# Reading a minibinder's interface with an IS200-like transposase domain

Our starting design is a helical minibinder of 71 residues, modelled with its first helix lying along a largely helical face of the target, a bacterial transposase IS200-like domain-containing protein. Every structure and binding outcome here is computed, not measured.

The target: MEPGTFYHIYNRGNNRERIFRSDENYRYFLRKYKSYLAPFVDTYACCLQPTHFHFCLRVKDDISTERISNLTPVEKAFRDFFISYAKSINKQYGRTGSLFQYKFKRKPADDLVYRMRLVVYIHANPVRAGLCSQLADWTFSSYPAFFSKAETAVQRDAVLDWFGGLEDFVTFHEEYLDWEPSSKW

The starting binder: MSRDDQRAFFFAFLKFYFKKDPKLLEEFQDFIKSFDDDDDDDDEFMEKLVRFIKSRGGKEIAELVKKLWNR

A model of the two together, with the target as the first chain:
Amino acid sequence: MEPGTFYHIYNRGNNRERIFRSDENYRYFLRKYKSYLAPFVDTYACCLQPTHFHFCLRVKDDISTERISNLTPVEKAFRDFFISYAKSINKQYGRTGSLFQYKFKRKPADDLVYRMRLVVYIHANPVRAGLCSQLADWTFSSYPAFFSKAETAVQRDAVLDWFGGLEDFVTFHEEYLDWEPSSKW
Amino acid sequence: MSRDDQRAFFFAFLKFYFKKDPKLLEEFQDFIKSFDDDDDDDDEFMEKLVRFIKSRGGKEIAELVKKLWNR
Repeated sequence: MEPGTFYHIYNRGNNRERIFRSDENYRYFLRKYKSYLAPFVDTYACCLQPTHFHFCLRVKDDISTERISNLTPVEKAFRDFFISYAKSINKQYGRTGSLFQYKFKRKPADDLVYRMRLVVYIHANPVRAGLCSQLADWTFSSYPAFFSKAETAVQRDAVLDWFGGLEDFVTFHEEYLDWEPSSKW
Repeated sequence: MSRDDQRAFFFAFLKFYFKKDPKLLEEFQDFIKSFDDDDDDDDEFMEKLVRFIKSRGGKEIAELVKKLWNR
């Protein structure tokens, strides 16, 4: 993972298993994410769902690319984060084995229009999955943070600038949802 | 990202891109309705969309759409 580069980061539970079984599991995952990754990344959008998660993030400019055991520092931080979360879930629920699929997915997202697509996709996922009826109703996505002045790790101003402001941001998301897909994730 | 998610995005993005030209936006909204009654596959969808964009002088945006479709 390269410094200054935007990424779509995502993974899923093995055998369609839930990664999150309670509201506290979501909050714990986010606390661990902050603890391990905040030194290395800026976060632009996220969504946590029962069986998978998505992030839009940027690796900070001053991060070392020196590899130790074939991992950059940011890649090691992600690995350590997933191991830490999975260990806690295994202990809490008496499970064994790997919680996550073997490798988390990481796709470069440096093109502006691609990032806009990624943001609306991430925020729309819970609605399209039937977990909620409106974008702002899913507590475990970044979408509600754009309508709050509360402190957040989400880079709200940068994302809003990509869309041309809050009004256009909202309109774009609503237009995206108005189209009914014939196939589903 | 599903094919339907990609279609939804391009419709939203191009509406956003065309918003300062009310005549073109109306033409595009009518064009979108042509997909409601069609059983076009993904190649036919992309060909129709690119043709619409290029016929209105949008060569650069048509190439961007094609690139994003493959990602």

On helix 1, the binder's Phe9, Phe13 and Phe16 all meet the target's Phe172, while Asp5, Lys15 and Lys19 form salt bridges with the target's Arg128, Glu175 and Asp168, respectively. Helix 4 and the tail rest near the target's Val113 and Tyr114. Each trial alters the running best, initially this design.

## Trial 1: Leu68Thr

The binder's Leu68, in helix 4, sits against the target's Val113 and Tyr114, and its backbone hydrogen-bonds to Arg117. With threonine here, predicted affinity is essentially unchanged, so we keep the starting design.

Thr68 retains those contacts and packs against Arg117, while the binder's Gln6, Phe13 and Arg71 find additional partners. These gains may offset the smaller hydrophobic surface.

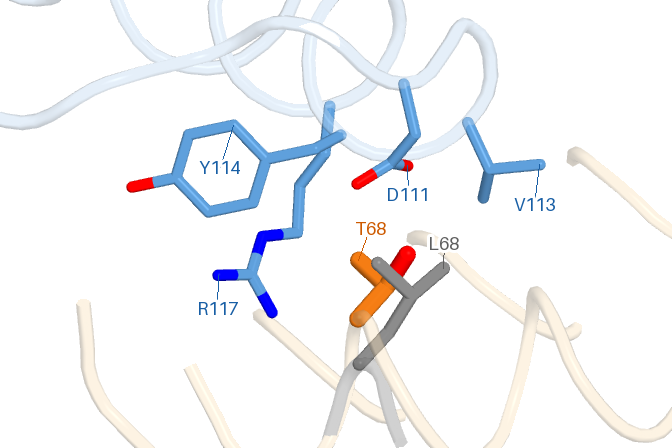
Leu68Thr near the target's Val113, Tyr114 and Arg117, with the old side chain gray, the new one orange and target residues blue. These views use one predicted model apiece and draw its polar contacts as dashes; the text follows the consensus of the predictions, so the two can differ.

## Trial 2: Ile32Val and Leu68Thr

The same threonine now comes with a change at the binder's Ile32, which grazes the target's Trp179 from helix 2. The pair is predicted to be tolerated, without benefit, and is not kept.

Val32 meets the target's Trp185, and Thr68 adds a hydrogen bond to the backbone of Tyr114. The binder's Asp4 leaves the target's Pro181, however, so gains and losses may cancel.

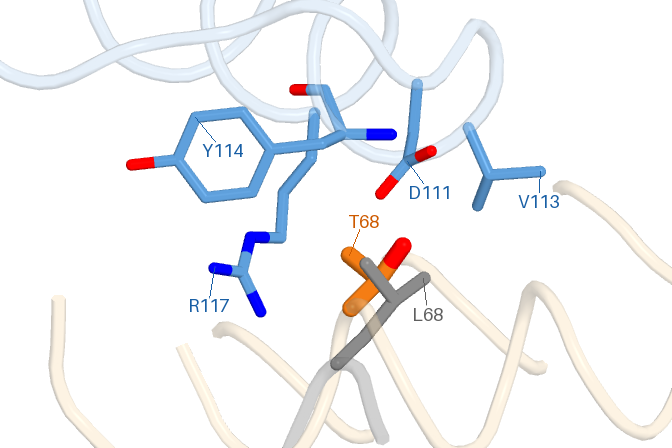
Leu68Thr beside the target's Val113, Tyr114 and Arg117.

## Trial 3: Arg71Lys

At the binder's very end, Arg71 lies against the target's Tyr114 and hydrogen-bonds to the backbone of Pro108. Lysine is expected to reduce affinity, and arginine stays.

Lys71 still touches Tyr114 but loses the hydrogen bond, despite a new salt bridge nearby between the binder's Lys67 and the target's Asp111. Arginine's reach and hydrogen-bonding geometry probably matter beyond its charge.

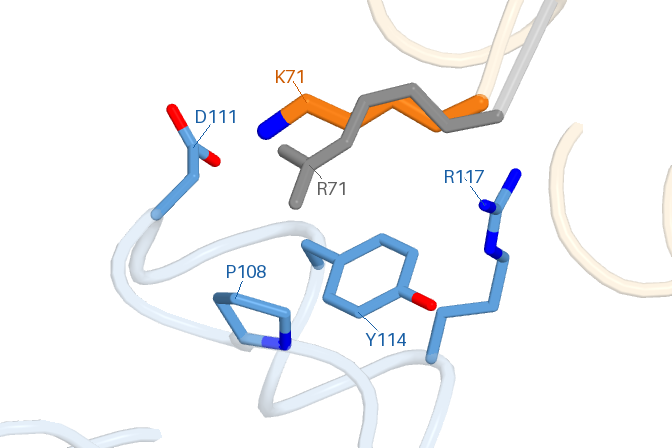
Arg71Lys near the target's Pro108, Asp111 and Tyr114.

## Trial 4: Asp5Glu and Lys20His

The binder's Asp5 touches the target's Tyr121 and pairs with Arg128; Lys20, in a loop, has no lasting target contact. Together these changes are predicted to stabilize the complex, giving us a new running best.

Glu5 preserves both interactions and also packs against Arg128, while His20 stays off the interface. Glutamate's extra methylene is a plausible explanation, though neither change is tried alone.

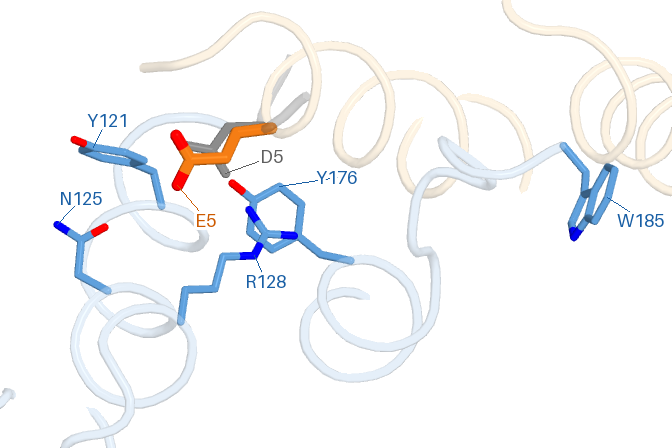
Asp5Glu beside the target's Tyr121 and Arg128.

## Trial 5: Phe9Leu and Arg71Lys

The binder's Phe9 nestles among the target's Val113, Arg117, Val120, Phe172 and Tyr176, and Arg71 holds Pro108 and Tyr114. Predicted affinity is lower with both replaced, so the running best stands.

The binder shifts position. Leu9 picks up Tyr121 but loses Val113 and Phe172, and Lys71 makes no persistent contact. Leucine may underfill the site, but the lysine was already unfavorable alone, so we cannot apportion the loss.

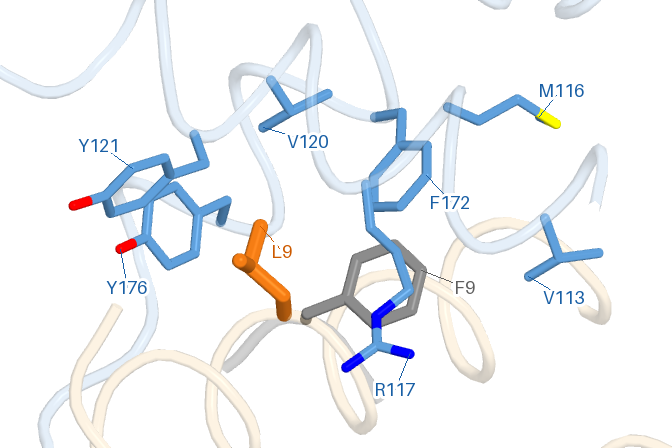
Phe9Leu among the target's Val113, Val120, Tyr121, Phe172 and Tyr176.

## Trial 6: Leu68Thr

We return to the binder's Leu68, against the target's Val113, Tyr114 and Arg117, now with Glu5 and His20 present. This time threonine is predicted to destabilize the complex, and it is dropped.

Its local contacts match those in the first trial, but the binder's distant Glu5 loses the target's Tyr121. Perhaps the adjustment that accommodates threonine suits Glu5 poorly; a neutral change need not stay neutral in another background.

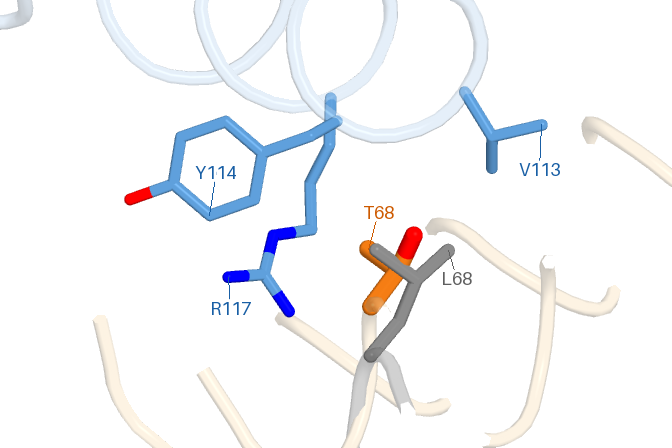
Leu68Thr against the target's Val113, Tyr114 and Arg117.

## Trial 7: Asp36Arg and Leu64Ile

The binder's Asp36, in helix 2, only brushes the target's Ser182, and Leu64, in helix 4, touches Val113. The combination is expected to enhance affinity and becomes the running best.

Arg36 lies against the target's Trp179 and makes a backbone hydrogen bond with Ser182, while Ile64 keeps Val113. Arginine's long chain and flat, charged tip suit an aromatic neighbor, which may explain the gain, but isoleucine could contribute too.

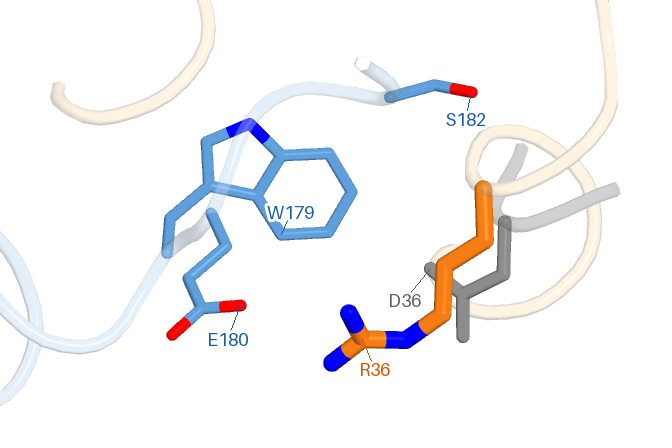
Asp36Arg near the target's Trp179, Glu180 and Ser182.

## Trial 8: Phe11Ile

From helix 1, the binder's Phe11 leans on the target's Trp179. Isoleucine is predicted to be tolerated but no better, so phenylalanine remains.

Ile11 touches the same tryptophan, suggesting that a hydrophobic side chain suffices here without a ring.

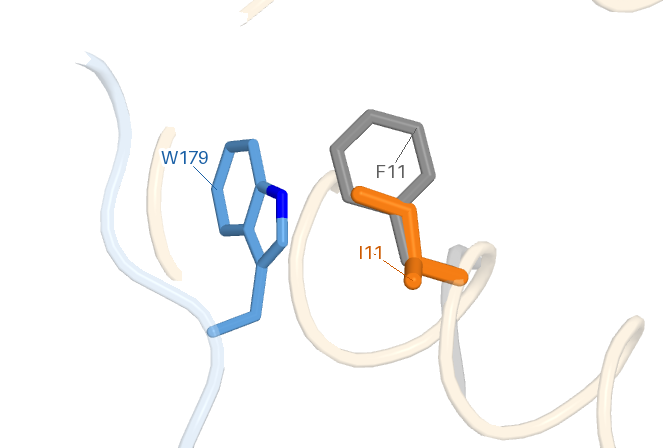
Phe11Ile next to the target's Trp179.

## Trial 9: Phe11His and Leu68Phe

Here we change both the binder's Phe11, on the target's Trp179, and Leu68, on Val113, Tyr114 and Arg117. The result is predicted to be severely damaging and is set aside.

Both new residues keep their neighbors, but position 68 loses its backbone hydrogen bond, and the binder's Glu5 no longer packs against the target's Arg128. Histidine may be too polar, or phenylalanine too bulky; this trial cannot separate them.

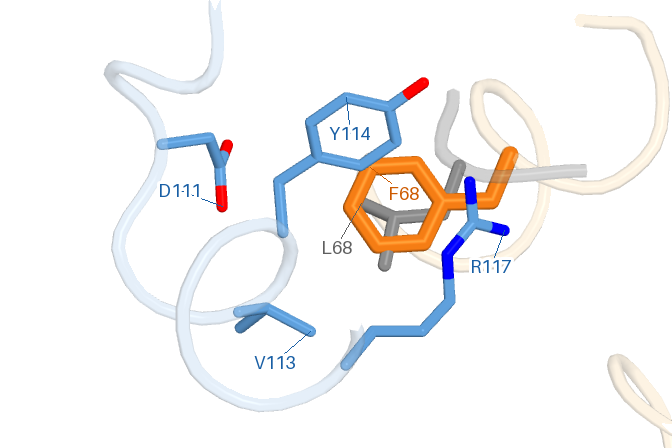
Leu68Phe beside the target's Val113, Tyr114 and Arg117.

## Trial 10: Phe16Leu

Late in helix 1, the binder's Phe16 contacts the target's Met116, Phe163, Asp168 and Phe172. With leucine, predicted affinity is far lower, and we retain phenylalanine.

Leu16 touches Asp168 and Phe172 but loses Met116 and Phe163. This hydrophobic patch seems to need the reach of a large ring.

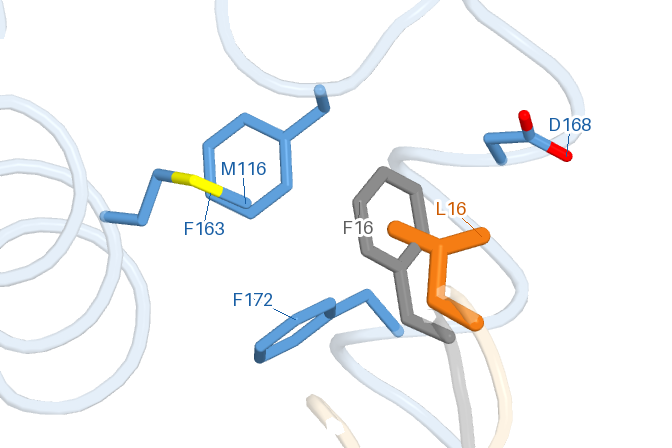
Phe16Leu among the target's Met116, Phe163, Asp168 and Phe172.

## Trial 11: Gln29Asn

The binder's Gln29, in helix 2, has no regular partner on the target. Shortening it to asparagine is predicted to be advantageous, and this becomes the running best.

Asn29 has no such partner either, but the binder's Phe35 now meets the target's Trp179, and Lys15 packs against Glu175. The effect may be indirect, through how helix 2 settles; contacts at position 29 do not explain it.

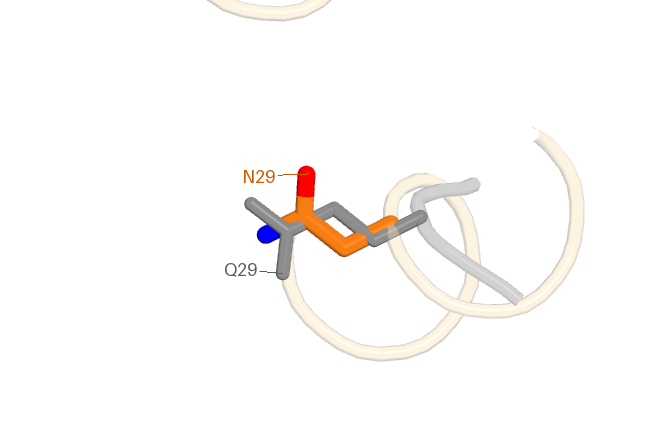
Gln29Asn, with no target residue close enough to be drawn.

## Trial 12: Phe9Ile and Asp43Glu

The binder's Phe9 now touches the target's Met116 as well as Val113, Arg117, Val120, Phe172 and Tyr176; Asp43, in helix 3, is off the interface. These changes are predicted to destabilize the complex greatly, and neither is kept.

The model cannot place this binder reliably, so we have no new contacts to read. Losing the central ring is the likelier cause, consistent with the leucine trial, although Glu43 is not ruled out.

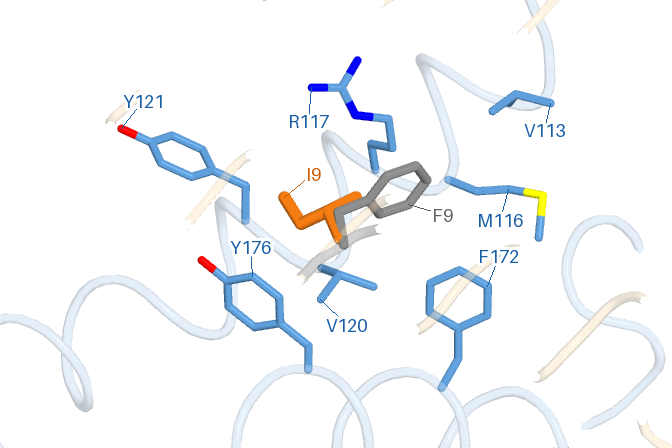
Phe9Ile with the target's Val113, Met116, Val120, Phe172 and Tyr176.

## Trial 13: Phe11Ile and Phe16Trp

We replace the binder's Phe11, on the target's Trp179, and Phe16, on Met116, Phe163, Asp168 and Phe172. Predicted affinity stays about level, as does the running best.

Ile11 keeps Trp179, though the binder's Phe35 loses it. Trp16 gives up Asp168 but keeps the hydrophobic partners and hydrogen-bonds to the backbone of Phe163. That supports the idea that this patch suits a large aromatic residue.

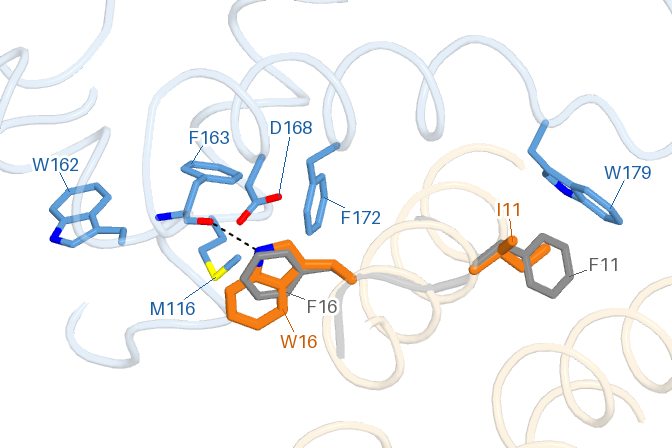
Phe16Trp and Phe11Ile with the target's Met116, Phe163, Phe172 and Trp179.

## Trial 14: Phe13Val and Arg71Ser

The binder's Phe13 spans the target's Val113 and Phe172, while Arg71 engages Pro108 and Tyr114. Shrinking both is expected to reduce affinity sharply, so we keep neither change.

No dependable binding position emerges. Valine probably leaves a gap and serine probably falls short of Pro108, but their separate costs are unknown.

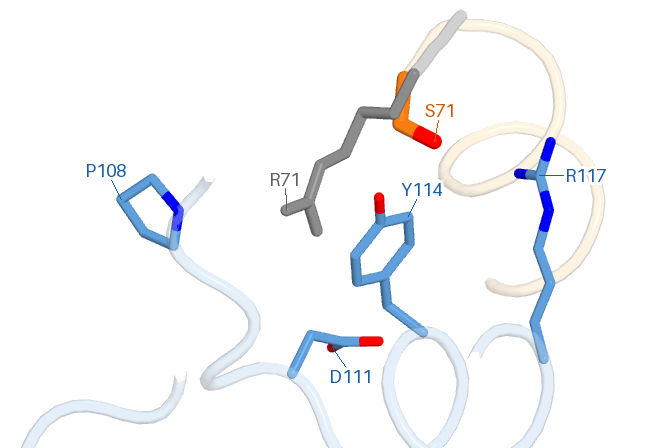
Arg71Ser near the target's Pro108 and Tyr114.

## Trial 15: Glu5Lys and Ala12Gly

The binder's Glu5 touches the target's Tyr121 and pairs with Arg128, and Ala12 tucks against Phe172, Glu175 and Tyr176. Predicted affinity is much lower after these changes, which are not carried forward.

Again the binder's placement is uncertain. Lysine would face a like charge at Arg128, while glycine would remove a packing methyl group and could loosen helix 1. Either or both may be responsible.

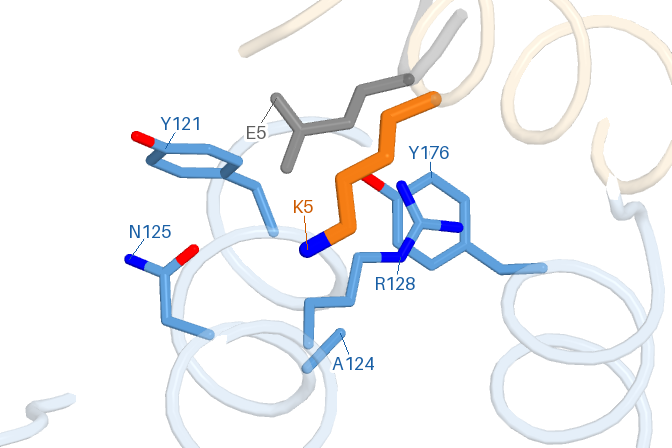
Glu5Lys near the target's Tyr121 and Arg128, with the variant laid onto the earlier design's pose.

## The best design

The overall best comes from trial 11 and carries Asp5Glu, Lys20His, Gln29Asn, Asp36Arg and Leu64Ile. Its predicted affinity is far higher than the starting design's, and its interface is modelled with confidence.

Its sequence: MSRDEQRAFFFAFLKFYFKHDPKLLEEFNDFIKSFRDDDDDDDEFMEKLVRFIKSRGGKEIAEIVKKLWNR

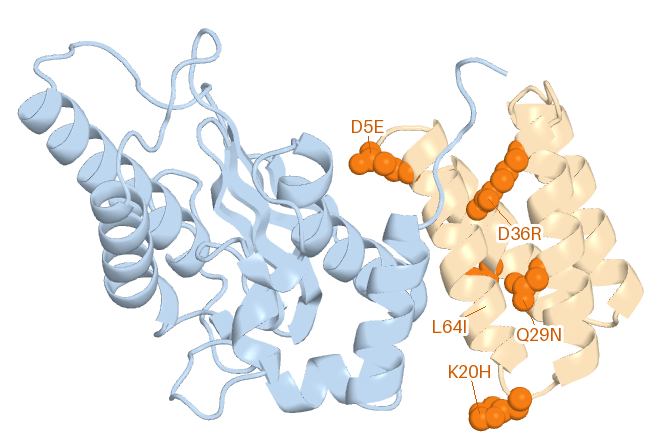
The whole final complex, with the target pale blue, the binder pale orange and side chains that differ from the start as orange spheres.

## What this target wants

The predictions favor an aromatic stripe on binder helix 1, at positions 9, 13 and 16, covering the target's Val113, Met116, Phe163 and Phe172. The evidence is clearest at 16, where phenylalanine or tryptophan fits and leucine fares badly; 9 and 13 were changed only in combinations.

Around that core, they favor an acid at binder position 5, probably glutamate, facing the target's Arg128, and arginine at 71 reaching Pro108. The target's Trp179 appears to welcome phenylalanine or isoleucine at 11 and arginine at 36. The best design also has alanine at 12, aliphatic residues at 64 and 68, asparagine just off the interface at 29, and untested lysines at 15 and 19 opposite the target's acids.

The predictions argue against shrinking the core rings, replacing Arg71 or putting threonine at 68 alongside Glu5 and His20. On the weaker evidence of paired changes, they also discourage lysine at 5, histidine at 11, glycine at 12 and phenylalanine at 68.